# Designing a minibinder against a RimI-like acetylase

A site that mixes acidic side chains, aromatic rings and open backbone poses a chemical problem: a binder must cover greasy surfaces without stranding the polar groups beside them. Here that site belongs to a ribosomal protein S18 acetylase RimI-like enzyme from Actinomycetes, and the binder is a 69-residue miniprotein. All structures and binding outcomes here come from computation, not from measurement.

Target sequence: MYRIRPATPSDVTFLGNVSLAATRAQGRLPADFDEDAWLAGFTEWSLESIDDPSTDLNVIEVDGRRAGRLRITRTANSVELNGIQLHPGVQNRGIGTAIIGELQSEAAGHGVPLQLHVERDNPNARRLYDRLGFTKIGEDGAEDVLQWSPKG

Starting binder: MSEEEEKEFEKFKAVLVKAFAKMGISASGAEYTLRNAFILYKNKDFDELAKKLKKFIDAHKYSYILKNF

Each variant is built on the running best and compared with it. Changes always refer to binder residues.

## Helix 4 and the loop before helix 2

What does I65L, in binder helix 4, do? Predicted binding is much stronger, and the change is carried forward. Isoleucine lies against the target's loop residues R28 and P30, whereas leucine settles among L20, T23, L29, F33 and W38. The two are isomers, so shape is the likely reason: leucine branches farther from the backbone and seems to fit this hydrophobic cluster better.

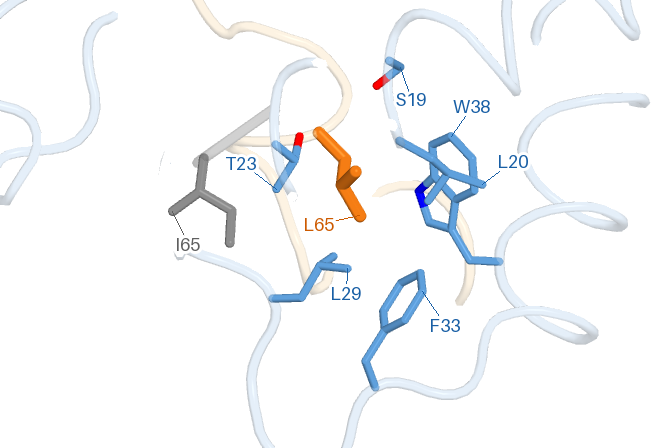
I65L beside target L20, T23, L29, F33 and W38, with the old side chain gray, the new one orange and target residues blue. Only one of the repeated predictions is pictured each time, with dashes for its possible hydrogen bonds; the text goes by what most predictions agree on, which may be fewer bonds.

How does S28F, in the loop before helix 2, fare? Predicted binding is about the same, so the running best stands. Serine hydrogen-bonds to target E80 and H117, while phenylalanine rests on those two plus N82 and L116. The added packing may simply offset the lost bonds.

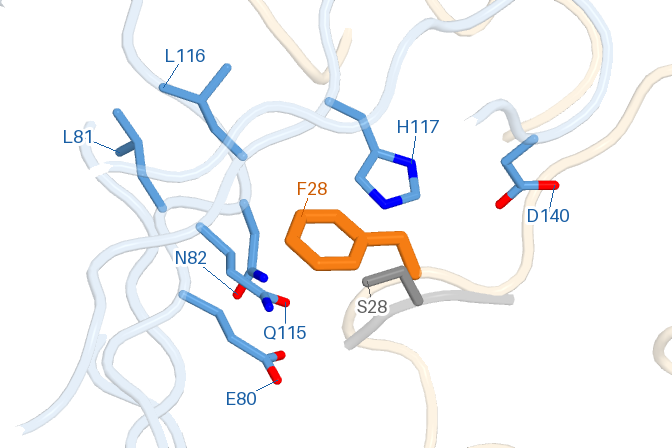
S28F with target E80, N82, L116 and H117.

## The faces of helices 2 and 3

What follows from Y32N in helix 2 together with K55L in helix 3? The pair gives stronger predicted binding, and both changes are kept. Tyrosine lies across target E48, D51, D52 and P53; the smaller asparagine hydrogen-bonds to the backbone of E48 and, through its own backbone, to D52. Binder G29 and E31 gain backbone bonds to the target's D52–S54 loop. Leucine gives up lysine's salt bridge to target E44 but adds A40 to its packing against G41 and E44. A compact polar group plausibly suits the acidic loop, and a nonpolar one the flat helix surface, but neither change can be credited alone.

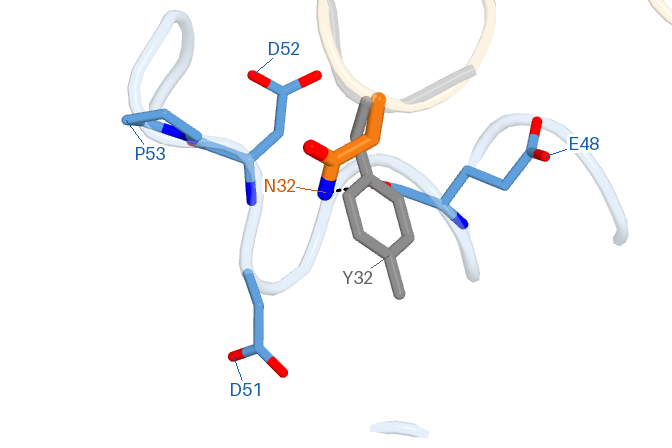
Y32N with target E48, D51, D52 and P53.

## The binder's tail and the target's strands

What is the effect of K67M, in helix 4? Predicted binding is weaker, and lysine stays. It forms a salt bridge with target E143 and pairs its backbone with I84. Methionine instead lies against L81, G83 and I84, and the backbone pairing passes to binder L66. The new packing apparently fails to repay the lost charge pair and the rearrangement.

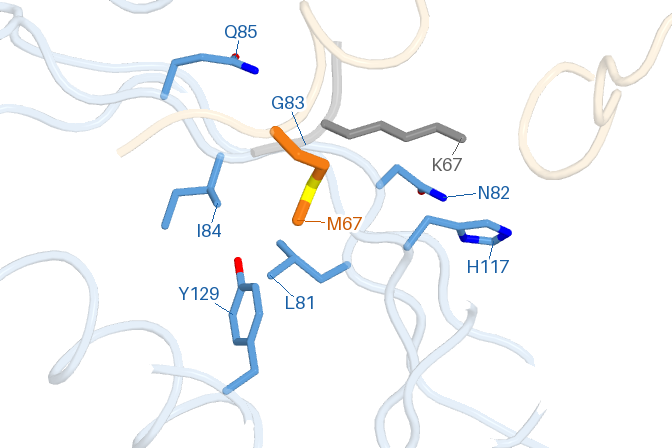
K67M with target L81, G83 and I84.

And K67Q combined with N68S in the tail? This variant also has weaker predicted binding and is dropped. The salt bridge to target E143 disappears. Glutamine takes over the hydrogen bonds that binder N68 makes to the target's Y129 and H117 backbone, while serine turns toward A22, Q26, I84 and L86. The tail seems to slip along the site, and binder L65 loses target L20 and L29. Either change could be responsible.

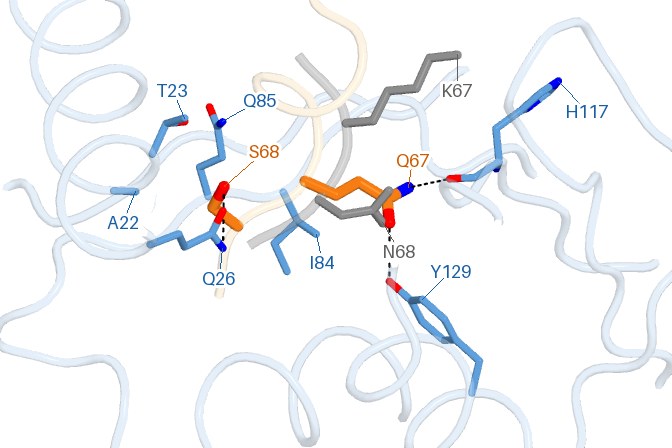
K67Q and N68S with target A22, Q26, I84, H117 and Y129.

## Around the target's W45

What happens with F56M, in helix 3? Predicted binding becomes far weaker, so phenylalanine remains. Its ring rests on target W45, whereas methionine finds no lasting partner. The bonds from binder G29 and E31 to the target's D52–S54 loop also vanish. A rigid ring against the tryptophan may help seat the whole binder.

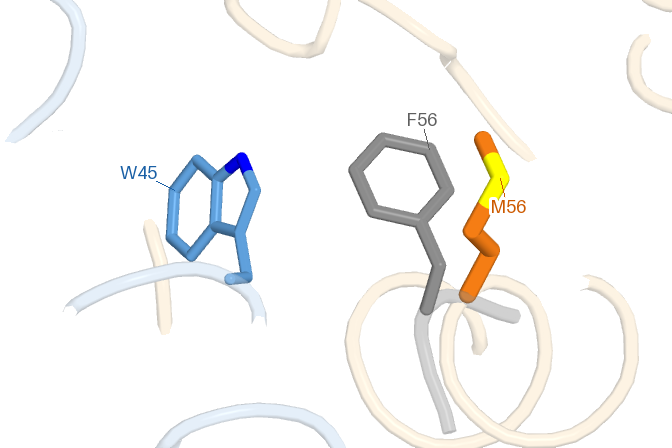
F56M with target W45.

What if F56M is joined by L66N in helix 4? Again predicted binding is much weaker, and neither change is kept. M56 fails to hold target W45. Asparagine keeps leucine's contact with W45 and backbone bond to target R69, but lets go of W38 and F42. An amide seems ill suited to these rings, though F56M alone already causes a large loss.

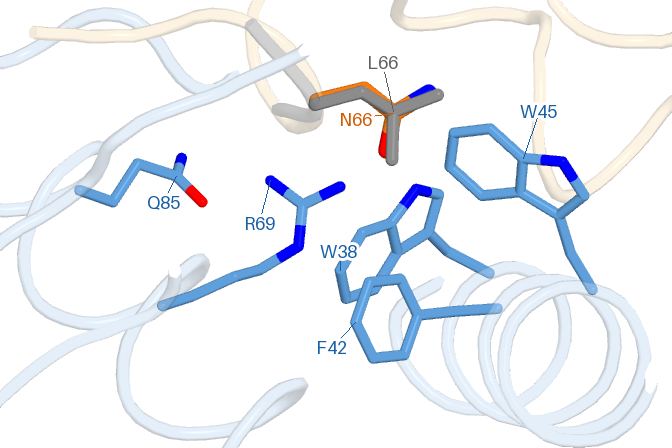
L66N with target W38, F42, W45 and R69.

How do L55M and L66Y perform together? They yield weaker predicted binding and are set aside. Methionine covers the same target A40, G41 and E44 as leucine. Tyrosine keeps the target's W38, F42 and W45 and adds a hydrogen bond to W38, but takes the I84 backbone pairing from binder K67, while binder L65 loses target L29. The larger ring may displace its neighbours, although methionine's share is unknown.

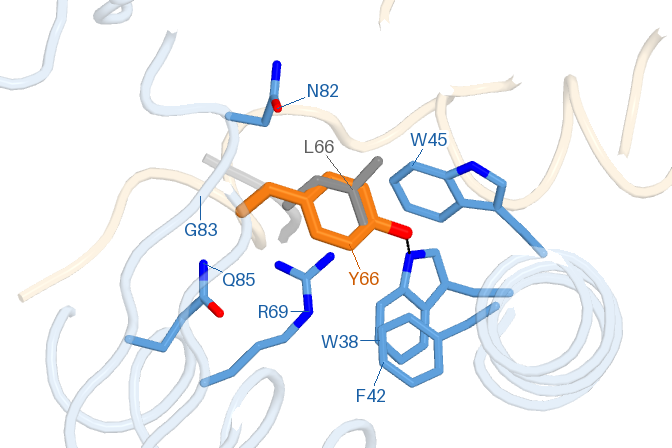
L66Y with target W38, F42, W45 and R69.

## The acidic loop and the aromatic patch

What do N32K and N36Q, both in helix 2, bring? Predicted binding is far weaker, and both asparagines stay. N32 hydrogen-bonds to the backbone of target E48, and N36 also bonds to E48. Lysine only grazes E48, D51 and D52, and glutamine hardly reaches E48. A positive charge looks apt for this acidic patch, yet no salt bridge forms, so short, well-placed amides may matter more.

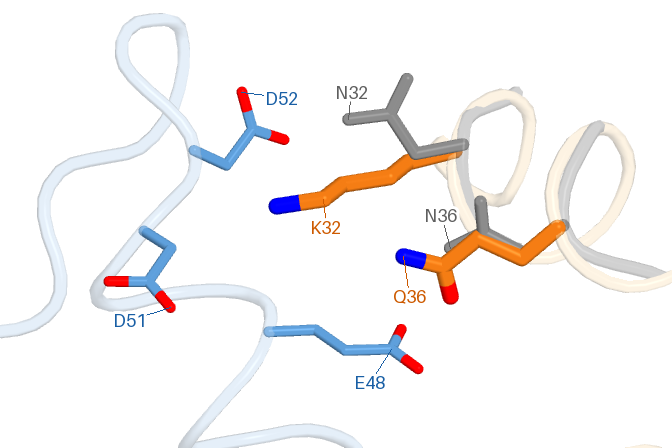
N32K and N36Q with target E48, D51 and D52.

What does L66M do by itself? It leaves predicted binding weaker, so leucine is retained. Both side chains touch target W38, F42 and W45, and both backbones bond to R69, so the local contacts do not explain the result. Farther away, binder G29 and E31 lose their bonds to target D52 and S54, suggesting a shift in seating.

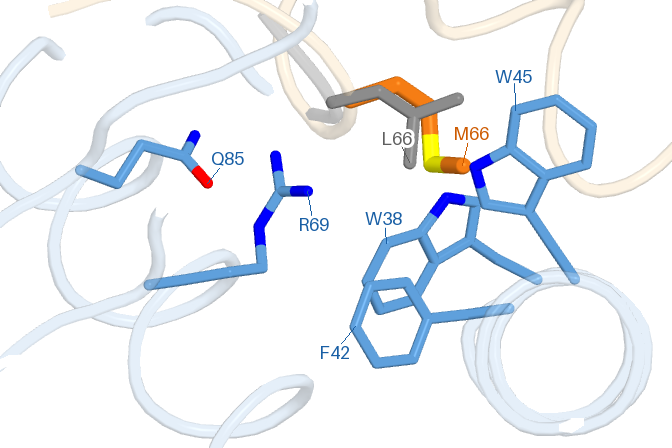
L66M with target W38, F42, W45 and R69.

Where do E31A in helix 2 and L55Y in helix 3 lead? To much weaker predicted binding, and the variant is discarded. The binder adopts a different pose. E31's backbone bonds to target D52 and S54 give way to alanine contacts with P30 and F33, while tyrosine leaves leucine's site on A40, G41 and E44 without finding another. The ring may be too bulky there, but either change could cause the move.

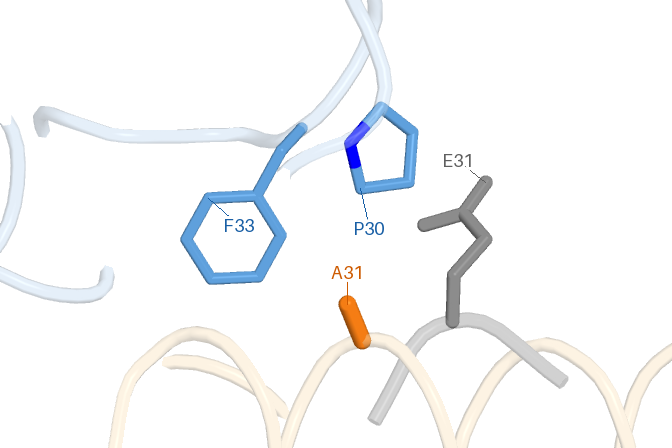
E31A with target P30 and F33.

## Beside the target's strands

How does F56M fare alongside K67R? Predicted binding is far weaker, and the running best is unchanged. Arginine preserves lysine's salt bridge to target E143 and backbone pairing with I84, adding a bond to the N82 backbone. M56 once more loses target W45. That probably accounts for the drop, leaving arginine's own value unknown.

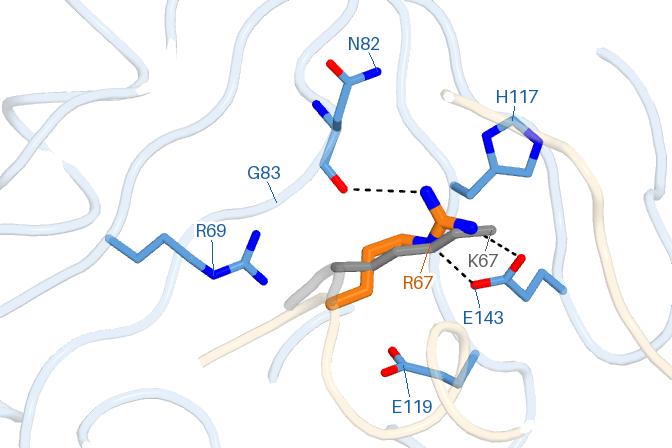
K67R with target N82, H117 and E143.

What about G29H, in the loop before helix 2? There is no appreciable change in predicted binding, and glycine stays. Histidine keeps the backbone bond to target S54 and adds packing on T73, while binder N68 loses its bond to target Y129. The position appears to have room for a side chain without rewarding this one.

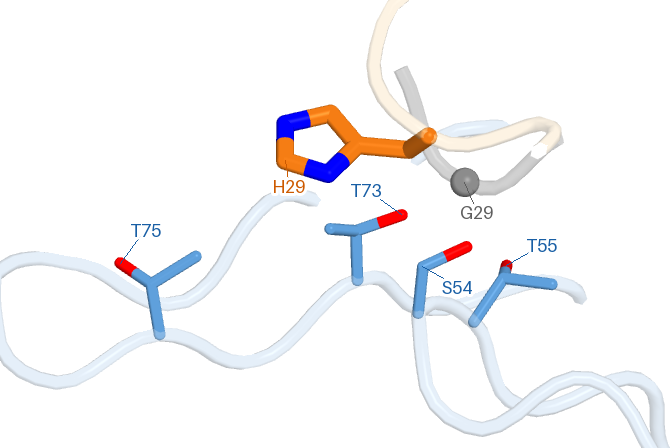
G29H with target S54 and T73.

## Helix 4 and the terminal pocket

What comes of Y64A in helix 4 with F69L at the binder's C-terminus? Predicted binding is stronger, and both are carried forward. Tyrosine spreads over target T23, R28, P30 and E119; alanine still touches R28 and makes backbone bonds to T23 and E119. Leucine keeps phenylalanine's contacts with target I84, L128 and Y129, gives up G96 and I100, and swaps a backbone bond to Q26 for one to N122. Binder S63 and K67 now pack against target E119. Less bulk may let this segment sit closer, though the two changes cannot be separated.

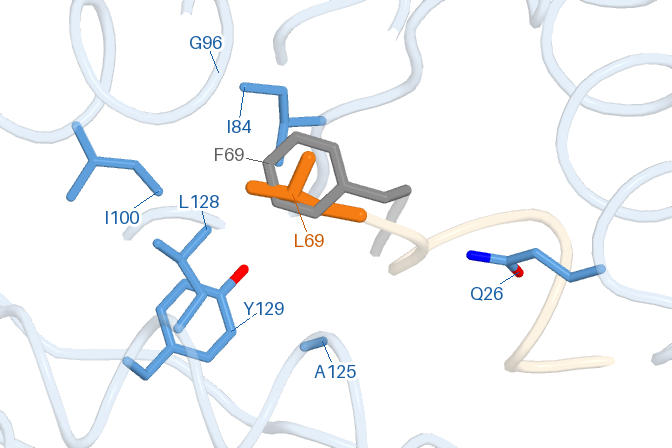
F69L with target I84, G96, I100, L128 and Y129.

What results from N32K with L66V? Predicted binding is much weaker, and neither is adopted. Lysine stays against target E48 and D52 but loses asparagine's bond to the E48 backbone. Valine retains the backbone bond to target R69 yet no longer touches F42 or W45, presumably because it is too short. Both losses could contribute.

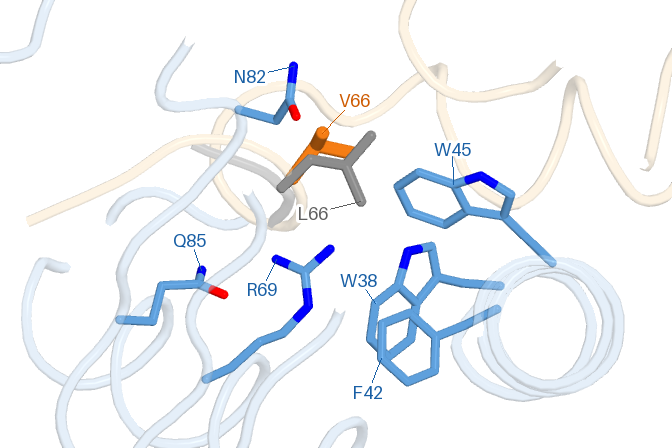
L66V with target F42, W45 and R69.

How do L65S and L69M compare with the running best? The pair shows weaker predicted binding, so both leucines remain. Serine abandons the target's L20, T23, L29, F33 and W38 cluster, making only backbone bonds to T23 and R28. Methionine keeps target I84 but trades L128 and Y129 for G96. Losing the cluster is a plausible cost, though it is not tested alone.

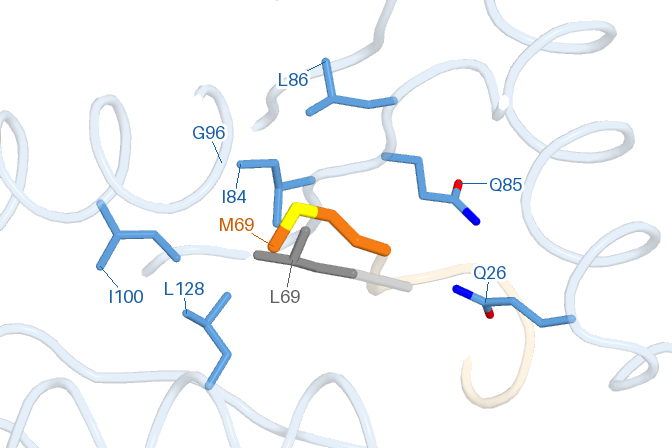
L69M with target Q26, I84, G96 and L128.

What is the outcome of F56Q with L69F? Predicted binding is far weaker, and both changes are rejected. Glutamine replaces ring packing on target W45 with hydrogen bonds to E44 and the G41 backbone. The terminal phenylalanine regains target G96 and I100 but loses Y129. Since F56M also gives up W45 and fares similarly, position 56 is the likelier cause.

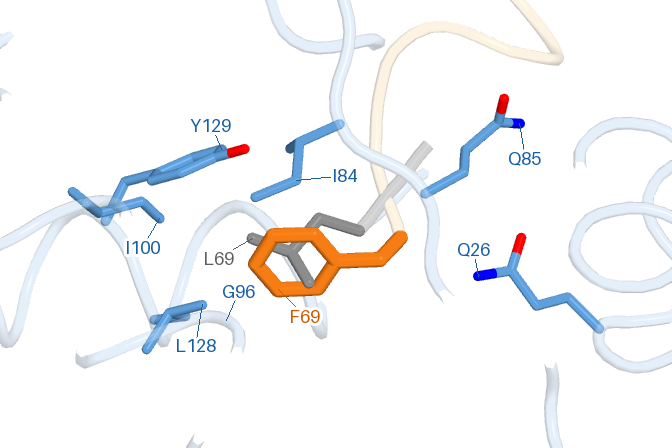
L69F with target I84, G96, I100, L128 and Y129.

## What this target wants

The best design overall carries Y32N, K55L, Y64A, I65L and F69L. Its predicted binding is much stronger than the starting binder's, and its interface is modelled with confidence.

Final binder: MSEEEEKEFEKFKAVLVKAFAKMGISASGAENTLRNAFILYKNKDFDELAKKLKLFIDAHKYSALLKNL

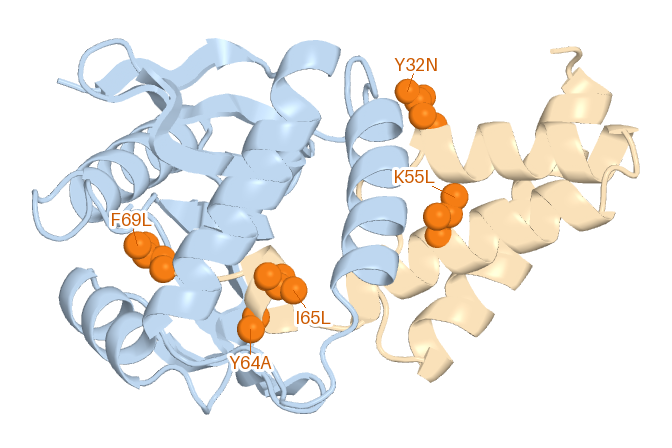
The final complex, with the target pale blue, the binder pale orange and side chains that differ from the start as orange spheres.

The predictions favor well-fitted hydrophobic side chains at the centre of the interface: binder L65 in the cluster of target L20, L29, F33 and W38, binder F56 on target W45, and binder L66 against target F42 and W45. At binder position 67 they favor a positive charge within reach of target E143, and at 32 and 36, short amides beside target E48. Leucine at binder positions 55 and 69 and alanine at 64 are favored too, though each arrives with a partner change. Binder positions 28 and 29 tolerate the larger residues tried.

The predictions argue against removing the ring at binder position 56, neutralizing 67 or replacing the leucine at 66, and, less directly, against lysine at 32, tyrosine at 55 or serine at 65. Many weaker variants also lose the binder's backbone bonds to the target's D52–S54 loop, even after a distant change, so a new local contact is best judged by what happens across the whole interface.